Target, a bacterial protein-tyrosine-phosphatase: MRVLFVCLGNICRSPTAEGVFRRLLDERGLAHRVGVDSCGIGPWHVGKAADPRAREAAARRGIDLSALRARQLDVDDFDCFDLLLAMDHDNLAAIEARRPPQSQVPARLFLEYAGYPDRAVPDPYYGGDRGFDKVLDLVEAASLGLLEEVETRLESES

Starting design, a 63-residue minibinder: PPERTSERLIEFMIDLLFRIAFTEALLKEMEGRSERRRQIIREKIEELKRIYARLKREWEALQ

Here is the predicted structure of the unmutated complex.
């Protein structure tokens, strides 16, 4: 099973989601069964490391984002992943605009897994440091709900 | 993390101009698609423009 987190630039929100979810998978011994990645809709940060503020906030919670590099959503992602998770509504709209006609992979708002089916993870890029902790809080809550869904699917497959 | 300097504000404003242009192009790609989704994207563009205007005023105050 493979999950792709999508935001705009792949330097703040989606790398944070990737790091948090990978850490949860490691803690549950599921990292060898569940693949996780992230990407961005826009091209202008491709190749860049995660934002230093995102890296610092994640590091305070024991999550290391230092190896992650921004990449853009590719048409092949619709074939390579089983679930695409948008950080906000404009990310979701961009996914659907780029979906190949034959693709059936589900794309959903990430915070649906925190019990908020219509809420977005706010973009912290233009703000102060508190926005990055808020992102982490929301991402951790949604990641726990996503982990439950993934565990249920893996149990039904064995 | 560094303070909001004139250079940092310029970086944010440049990034925001790219984001506005990209989001306007996305809206055009959505021609003939869901009106609800297109309206969400229009509202996002207006939000980005407001952020840009605010950052520009902040930058001007530092000059």
């Amino acid at each position: 099973m493979r999950v792709l987190f999508v935001c705009l630039g792949n330097i703040c929100r989606s790398p944070t989601a990737e790091g948090v979810f990978r850490r949860l998978l490691d803690e549950r011994g599921l990292a060898h069964r569940v693949g996780v990645d992230s990407c961005g809709i826009g091209p202008w940060h491709v190749g860049k490391a995660a934002d230093p503020r995102a890296r610092e906030a994640a590091a305070r919670r024991g999550i290391d984002l230092s190896a992650l590099r921004a990449r853009q959503l590719d048409v092949d992602d619709f074939d390579c992943f089983d679930l695409l998770l948008a950080m906000d509504h404009d990310n979701l709209a961009a996914i659907e605009a780029r979906r190949p006609p034959q693709s059936q992979v589900p794309a959903r708002l990430f915070l649906e897994y925190a019990g908020y089916p219509d809420r977005a993870v706010p973009d912290p890029y233009y703000g102060g440091d508190r926005g990055f902790d808020k992102v982490l809080d929301l991402v951790e809550a949604a990641s726990l709900g996503l982990l439950e869904e993934v565990e249920t699917r893996l149990e039904s497959e064995s | 993390p560094p303070e909001r300097t004139s250079e940092r504000l310029i970086e944010f404003m440049i990034d925001l101009l790219f984001r506005i242009a990209f989001t306007e192009a996305l809206l055009k790609e959505m021609e003939g698609r869901s009106e609800r989704r297109r309206q969400i994207i229009r509202e996002k563009i207006e939000e980005l423009k407001r952020i840009y205007a605010r950052l520009k005023r902040e930058w001007e105050a530092l000059q």

The site combined several target loops with a helical stretch running from His89 to Arg98. On the binder's first helix, Phe12 and Leu16 lay against the target loop bearing Tyr125 and Tyr126, and Asp15 hydrogen-bonded to target Trp44, His45 and Tyr126. Binder Arg19 formed salt bridges with target Asp90 and Asp123, while binder Phe22 covered the target loop from Ile41 to Trp44. The far end of the first helix, together with Ile40, Ile41 and Lys44 of the second, faced the target's helical stretch.

All structures and binding outcomes described here were computed, and none was measured. Each variant was built on and compared with the template, meaning the best design up to that point, initially the starting design.

Thr23Tyr, in the first helix, was predicted to bind better. The threonine had made no consistent contact with the target, whereas the tyrosine reached target Leu8 and Asp90. Its ring probably filled space that the short side chain left open, and a hydrophobic ring with a polar tip suits a spot between a leucine and an aspartate. Binder Phe22 also gained contact with target Leu8, and binder Arg19 gained a hydrogen bond to target Tyr126 and no longer sat near the like charge of target Arg13. This variant became the template.

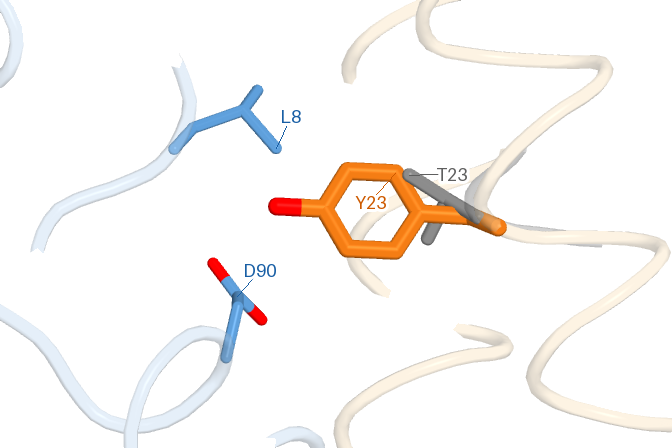
Thr23Tyr beside target Leu8 and Asp90, with the old side chain in gray, the new one in orange and target residues in blue. Throughout, dashed lines are the polar contacts of just the one model drawn; the text counts only contacts that most of the models share.

Phe12Met was expected to hurt binding and was not kept. From its place early in the first helix, the phenylalanine had rested against target Tyr125 and Tyr126, but methionine retained only Tyr126. A narrow, flexible chain was probably a poor substitute for a flat ring against this pair of aromatic residues.

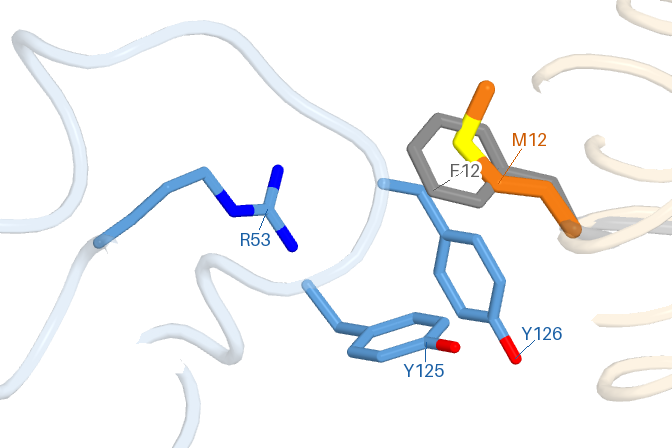
Phe12Met with target Arg53, Tyr125 and Tyr126.

In the second helix, Ile40Tyr gave a variant predicted to bind worse. Isoleucine had touched both His89 and Asp90 of the target, while tyrosine met His89 alone. The compact, branched side chain apparently fitted this surface more closely than the longer ring, and it stayed in the template.

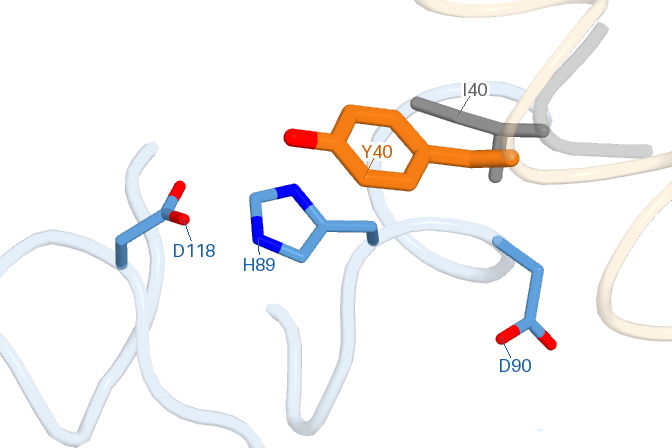
Ile40Tyr with target His89, Asp90 and Asp118.

Arg4Phe, in the binder's N-terminal loop, was expected to help and was carried forward. The mutation exchanged a hydrogen bond to the backbone of target Tyr126 for packing against target Gly127. Glycine leaves the backbone accessible to a flat ring, and that contact may have been worth more than a hydrogen bond made by a flexible arginine in competition with water.

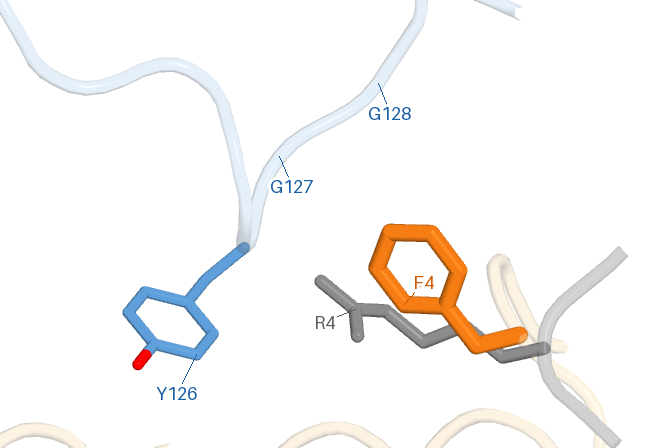
Arg4Phe beside target Tyr126, Gly127 and Gly128.

The Glu11Asp variant was predicted to bind worse, so glutamate was retained. This first-helix residue had only grazed target Tyr125, and the shorter aspartate made no lasting contact. So marginal a contact hardly explained the result. Aspartate's lower tendency to form a helix may have contributed.

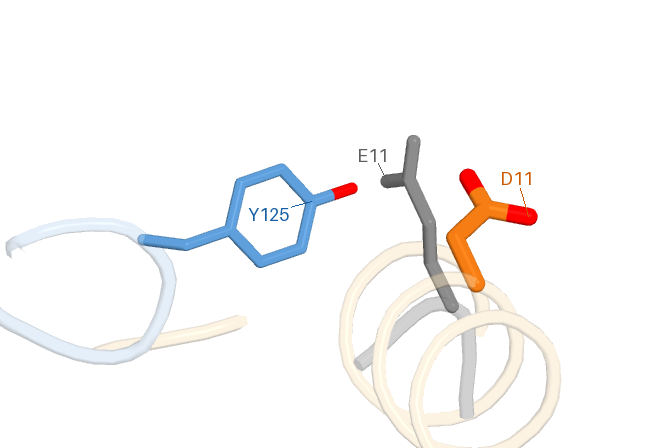
Glu11Asp with target Tyr125.

With Leu26Phe, further along the first helix, the design was predicted to bind far worse. Leucine had sat against target Ala94, and phenylalanine spread over Ala93, Ala94 and Ala97. The broader contact did not itself account for the loss. One possibility is that these alanines form a shallow surface with no pocket for a rigid ring, so that the extra bulk hindered the close approach of the helices. The template kept leucine.

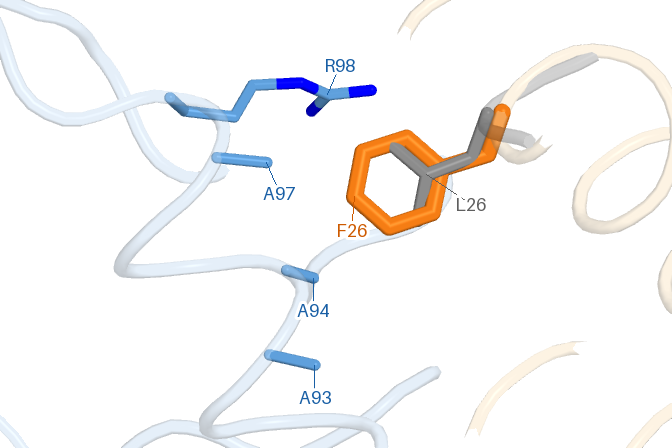
Leu26Phe facing target Ala93, Ala94, Ala97 and Arg98.

Arg37Pro was expected to make little difference and was not adopted. Arginine had lain along target Ala93 and Glu96, whereas proline only brushed Ala93, suggesting that those contacts contributed little. The position lies near the start of the second helix, where proline is generally easier to accommodate than in the middle.

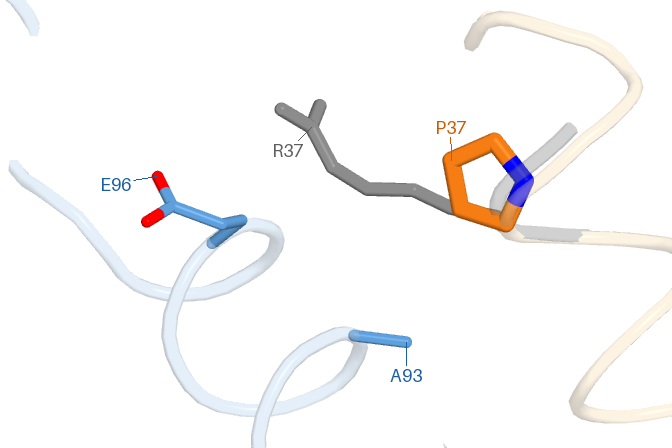
Arg37Pro with target Ala93 and Glu96.

Leu16Pro was expected to hurt binding severely and was discarded. Proline still touched target Tyr126, as leucine had, and binder Asp15 and Leu55 gained packing against that tyrosine. However, binder Asp15 lost its hydrogen bond to target His45, binder Phe12 lost target Tyr126, and binder Phe4 lost target Gly127. Proline lacks the amide hydrogen needed within a helix, and it probably distorted the segment that positioned these side chains.

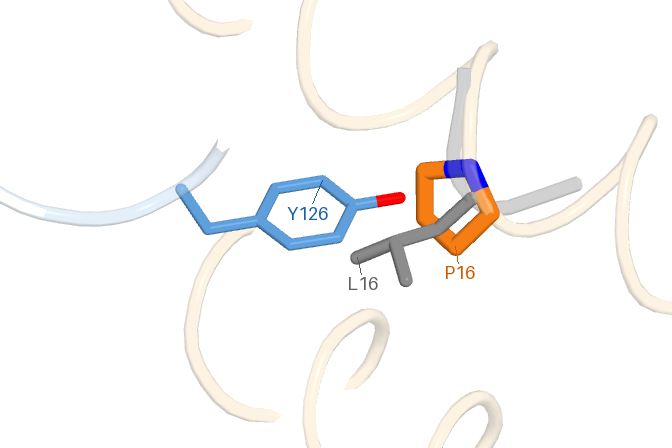
Leu16Pro beside target Tyr126.

A variant carrying Phe12Leu was predicted to bind worse and was set aside. Like phenylalanine, leucine contacted target Tyr125 and Tyr126, and binder Glu3 even gained a hydrogen bond to the backbone of target Gly128. Reaching both tyrosines therefore seemed insufficient. Together with the methionine result, this suggested that the shape or aromatic character of the ring mattered.

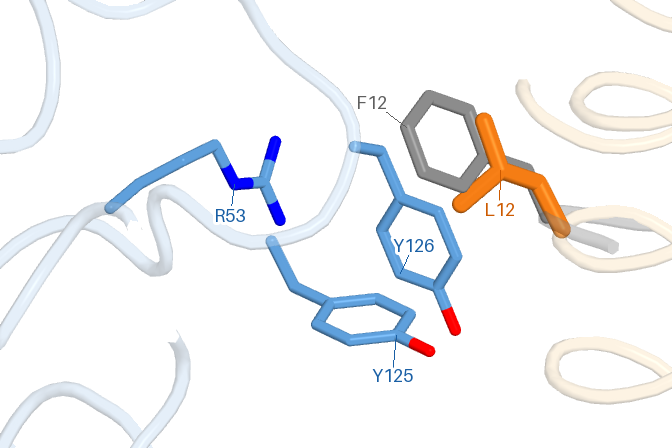
Phe12Leu with target Arg53, Tyr125 and Tyr126.

In the loop joining the binder's helices, Arg33Trp was expected to hurt greatly, and the template was left unchanged. Arginine's hydrogen bond to the backbone of target Ala97 gave way to tryptophan packing against Glu96 and Ala97. Nearby, binder Met30 lost contact with target Ala97 and binder Arg37 with target Ala93, so the bulky indole may have displaced its neighbors. The hydrogen bond from binder Glu3 to target Gly128 appeared again without offsetting the loss.

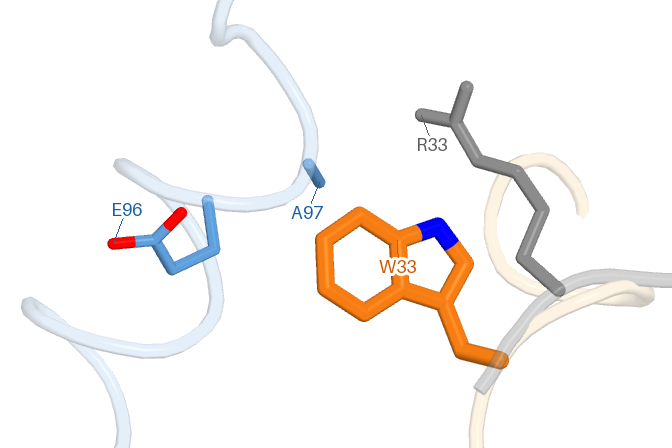
Arg33Trp with target Glu96 and Ala97.

The Arg37Tyr variant was predicted to bind about as well as the template, which kept its arginine. Tyrosine lay against the same target residues, Ala93 and Glu96. With arginine, proline and tyrosine all faring alike, this position appeared to demand neither a positive charge nor a particular shape.

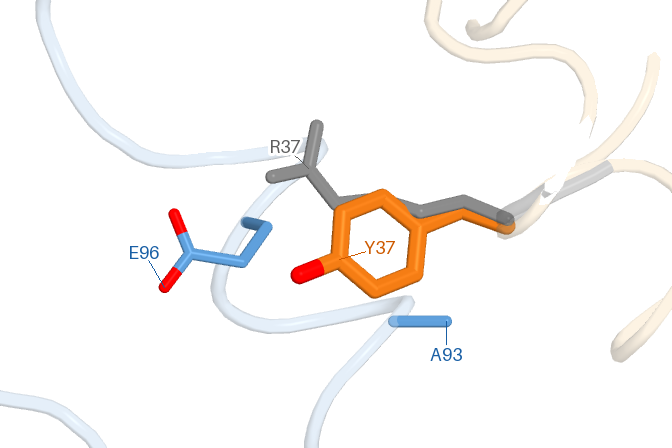
Arg37Tyr with target Ala93 and Glu96.

Phe12Ile was expected to hurt and was not retained. Isoleucine preserved the contacts with target Tyr125 and Tyr126, but binder Phe4 came away from target Gly127. Methionine, leucine and isoleucine had thus all fallen short, supporting the inference that hydrophobicity alone could not replace an aromatic ring next to these tyrosines.

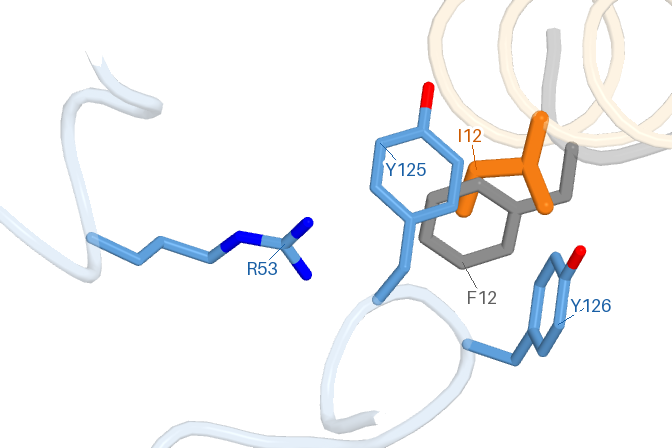
Phe12Ile with target Arg53, Tyr125 and Tyr126.

Leu16Ala yielded a design predicted to bind better, which became the template. Alanine kept leucine's contact with target Tyr126, and its backbone now formed a hydrogen bond with that residue. Binder Leu55, on the second helix, also came to rest against the tyrosine. The smaller side chain probably let Tyr126 settle more deeply between the binder's helices. Proline had likewise admitted the Leu55 contact, but alanine could make room while supporting the helix.

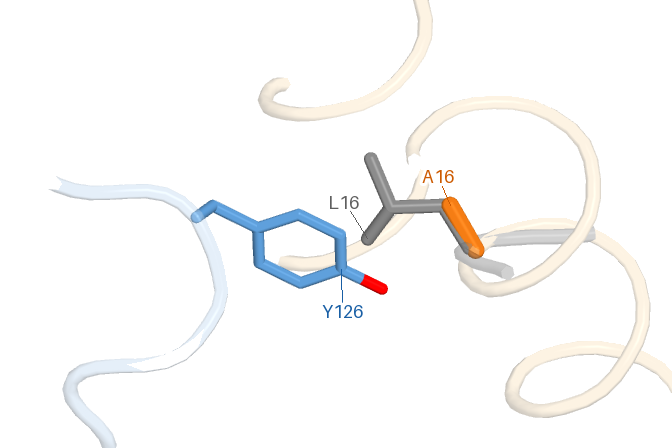
Leu16Ala beside target Tyr126.

On this template, Leu55Glu was predicted to bind far worse, and leucine was kept. Where leucine had packed against target Tyr126, glutamate made only glancing contact. The mutation probably removed part of the hydrophobic wall around the tyrosine and placed a charge where it would be costly to shield from water.

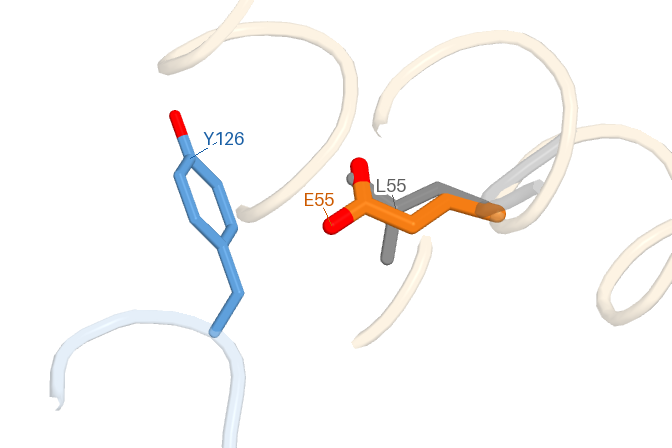
Leu55Glu beside target Tyr126.

Phe18His, in the first helix, was expected neither to help nor to hurt and was not carried forward. Both side chains leaned on target Trp44. The smaller, more polar histidine ring apparently offered the tryptophan enough flat surface to stand in for phenylalanine.

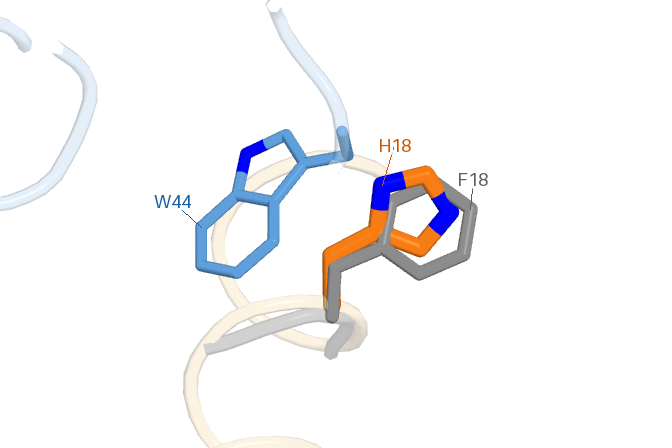
Phe18His with target Trp44.

Arg54Lys left predicted binding essentially unchanged, and the template stayed as it was. This second-helix arginine had only skimmed target Tyr126, and lysine had no persistent target contact. The exchange preserved the positive charge at a position that seemed peripheral, in contrast to its neighbor Leu55.

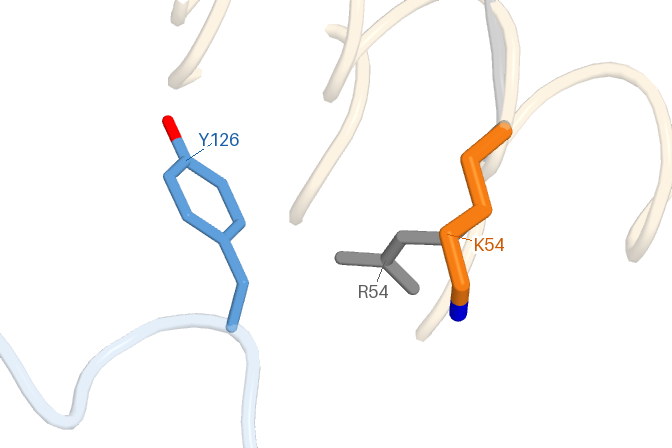
Arg54Lys with target Tyr126.

The Arg33Val variant was predicted to bind much like the template and was not adopted. In this template the loop arginine hydrogen-bonded to the backbone of target Glu96. Valine instead touched target Ala97, and the salt bridge between binder Glu29 and target Arg98 disappeared. Either those polar contacts were worth little or the new packing compensated for them. The tolerance of valine suggested that tryptophan's penalty had come from its bulk more than from the removal of arginine.

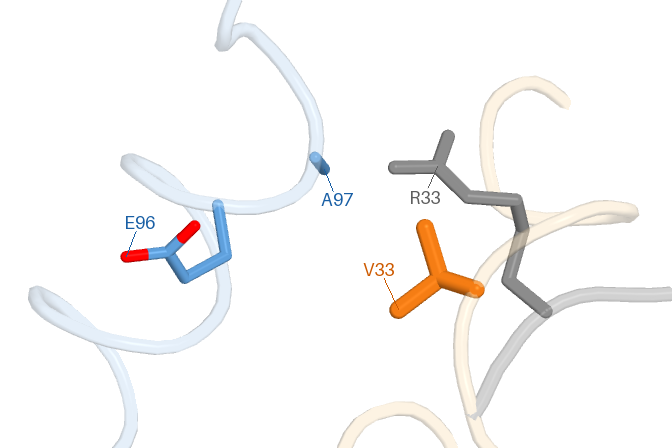
Arg33Val with target Glu96 and Ala97.

The best design overall was Arg4Phe/Leu16Ala/Thr23Tyr, which was predicted to bind far better than the starting design and had a confidently modelled interface.

Its sequence: PPEFTSERLIEFMIDALFRIAFYEALLKEMEGRSERRRQIIREKIEELKRIYARLKREWEALQ

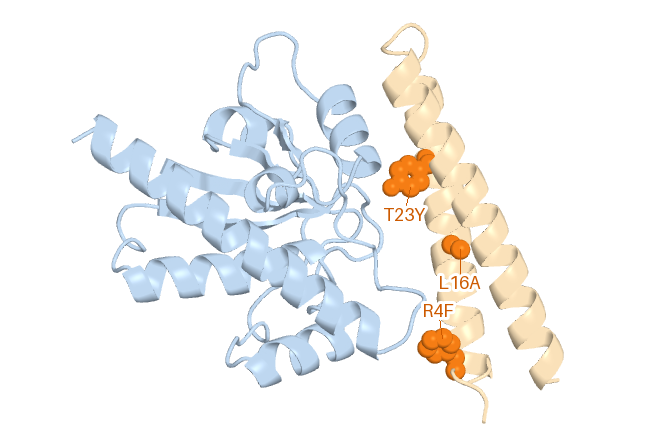
The whole final complex, with the target in pale blue, the binder in pale orange and the Arg4Phe/Leu16Ala/Thr23Tyr side chains as orange spheres.

Taken together, the predictions favored a binder that closely surrounded target Tyr126 and its loop. On the binder, this meant an aromatic ring at position 12, a small helix-forming residue at 16, a hydrophobic leucine at 55 alongside Ile51, and phenylalanine at 4 against target Gly127. They also favored tyrosine at binder position 23, which in the final model contacted target Leu8 and hydrogen-bonded to target Asp90. Binder Asp15 and Arg19 supplied the central polar contacts, and binder Phe22 covered the target's Trp44 loop, although these residues were never mutated and their importance was inferred from the structures alone.

Against the target's helical stretch, the predictions preferred the moderate aliphatic side chains of binder Leu26 and Ile40 to the aromatic replacements tried. Binder positions 18, 37 and 54 tolerated the mutations examined, as did 33 when given valine. The changes to avoid in the binder, by these predictions, were bulky rings at 26, 33 or 40, a non-aromatic residue at 12, aspartate at 11, proline at 16 in the middle of the first helix, and a negative charge at 55 beside target Tyr126.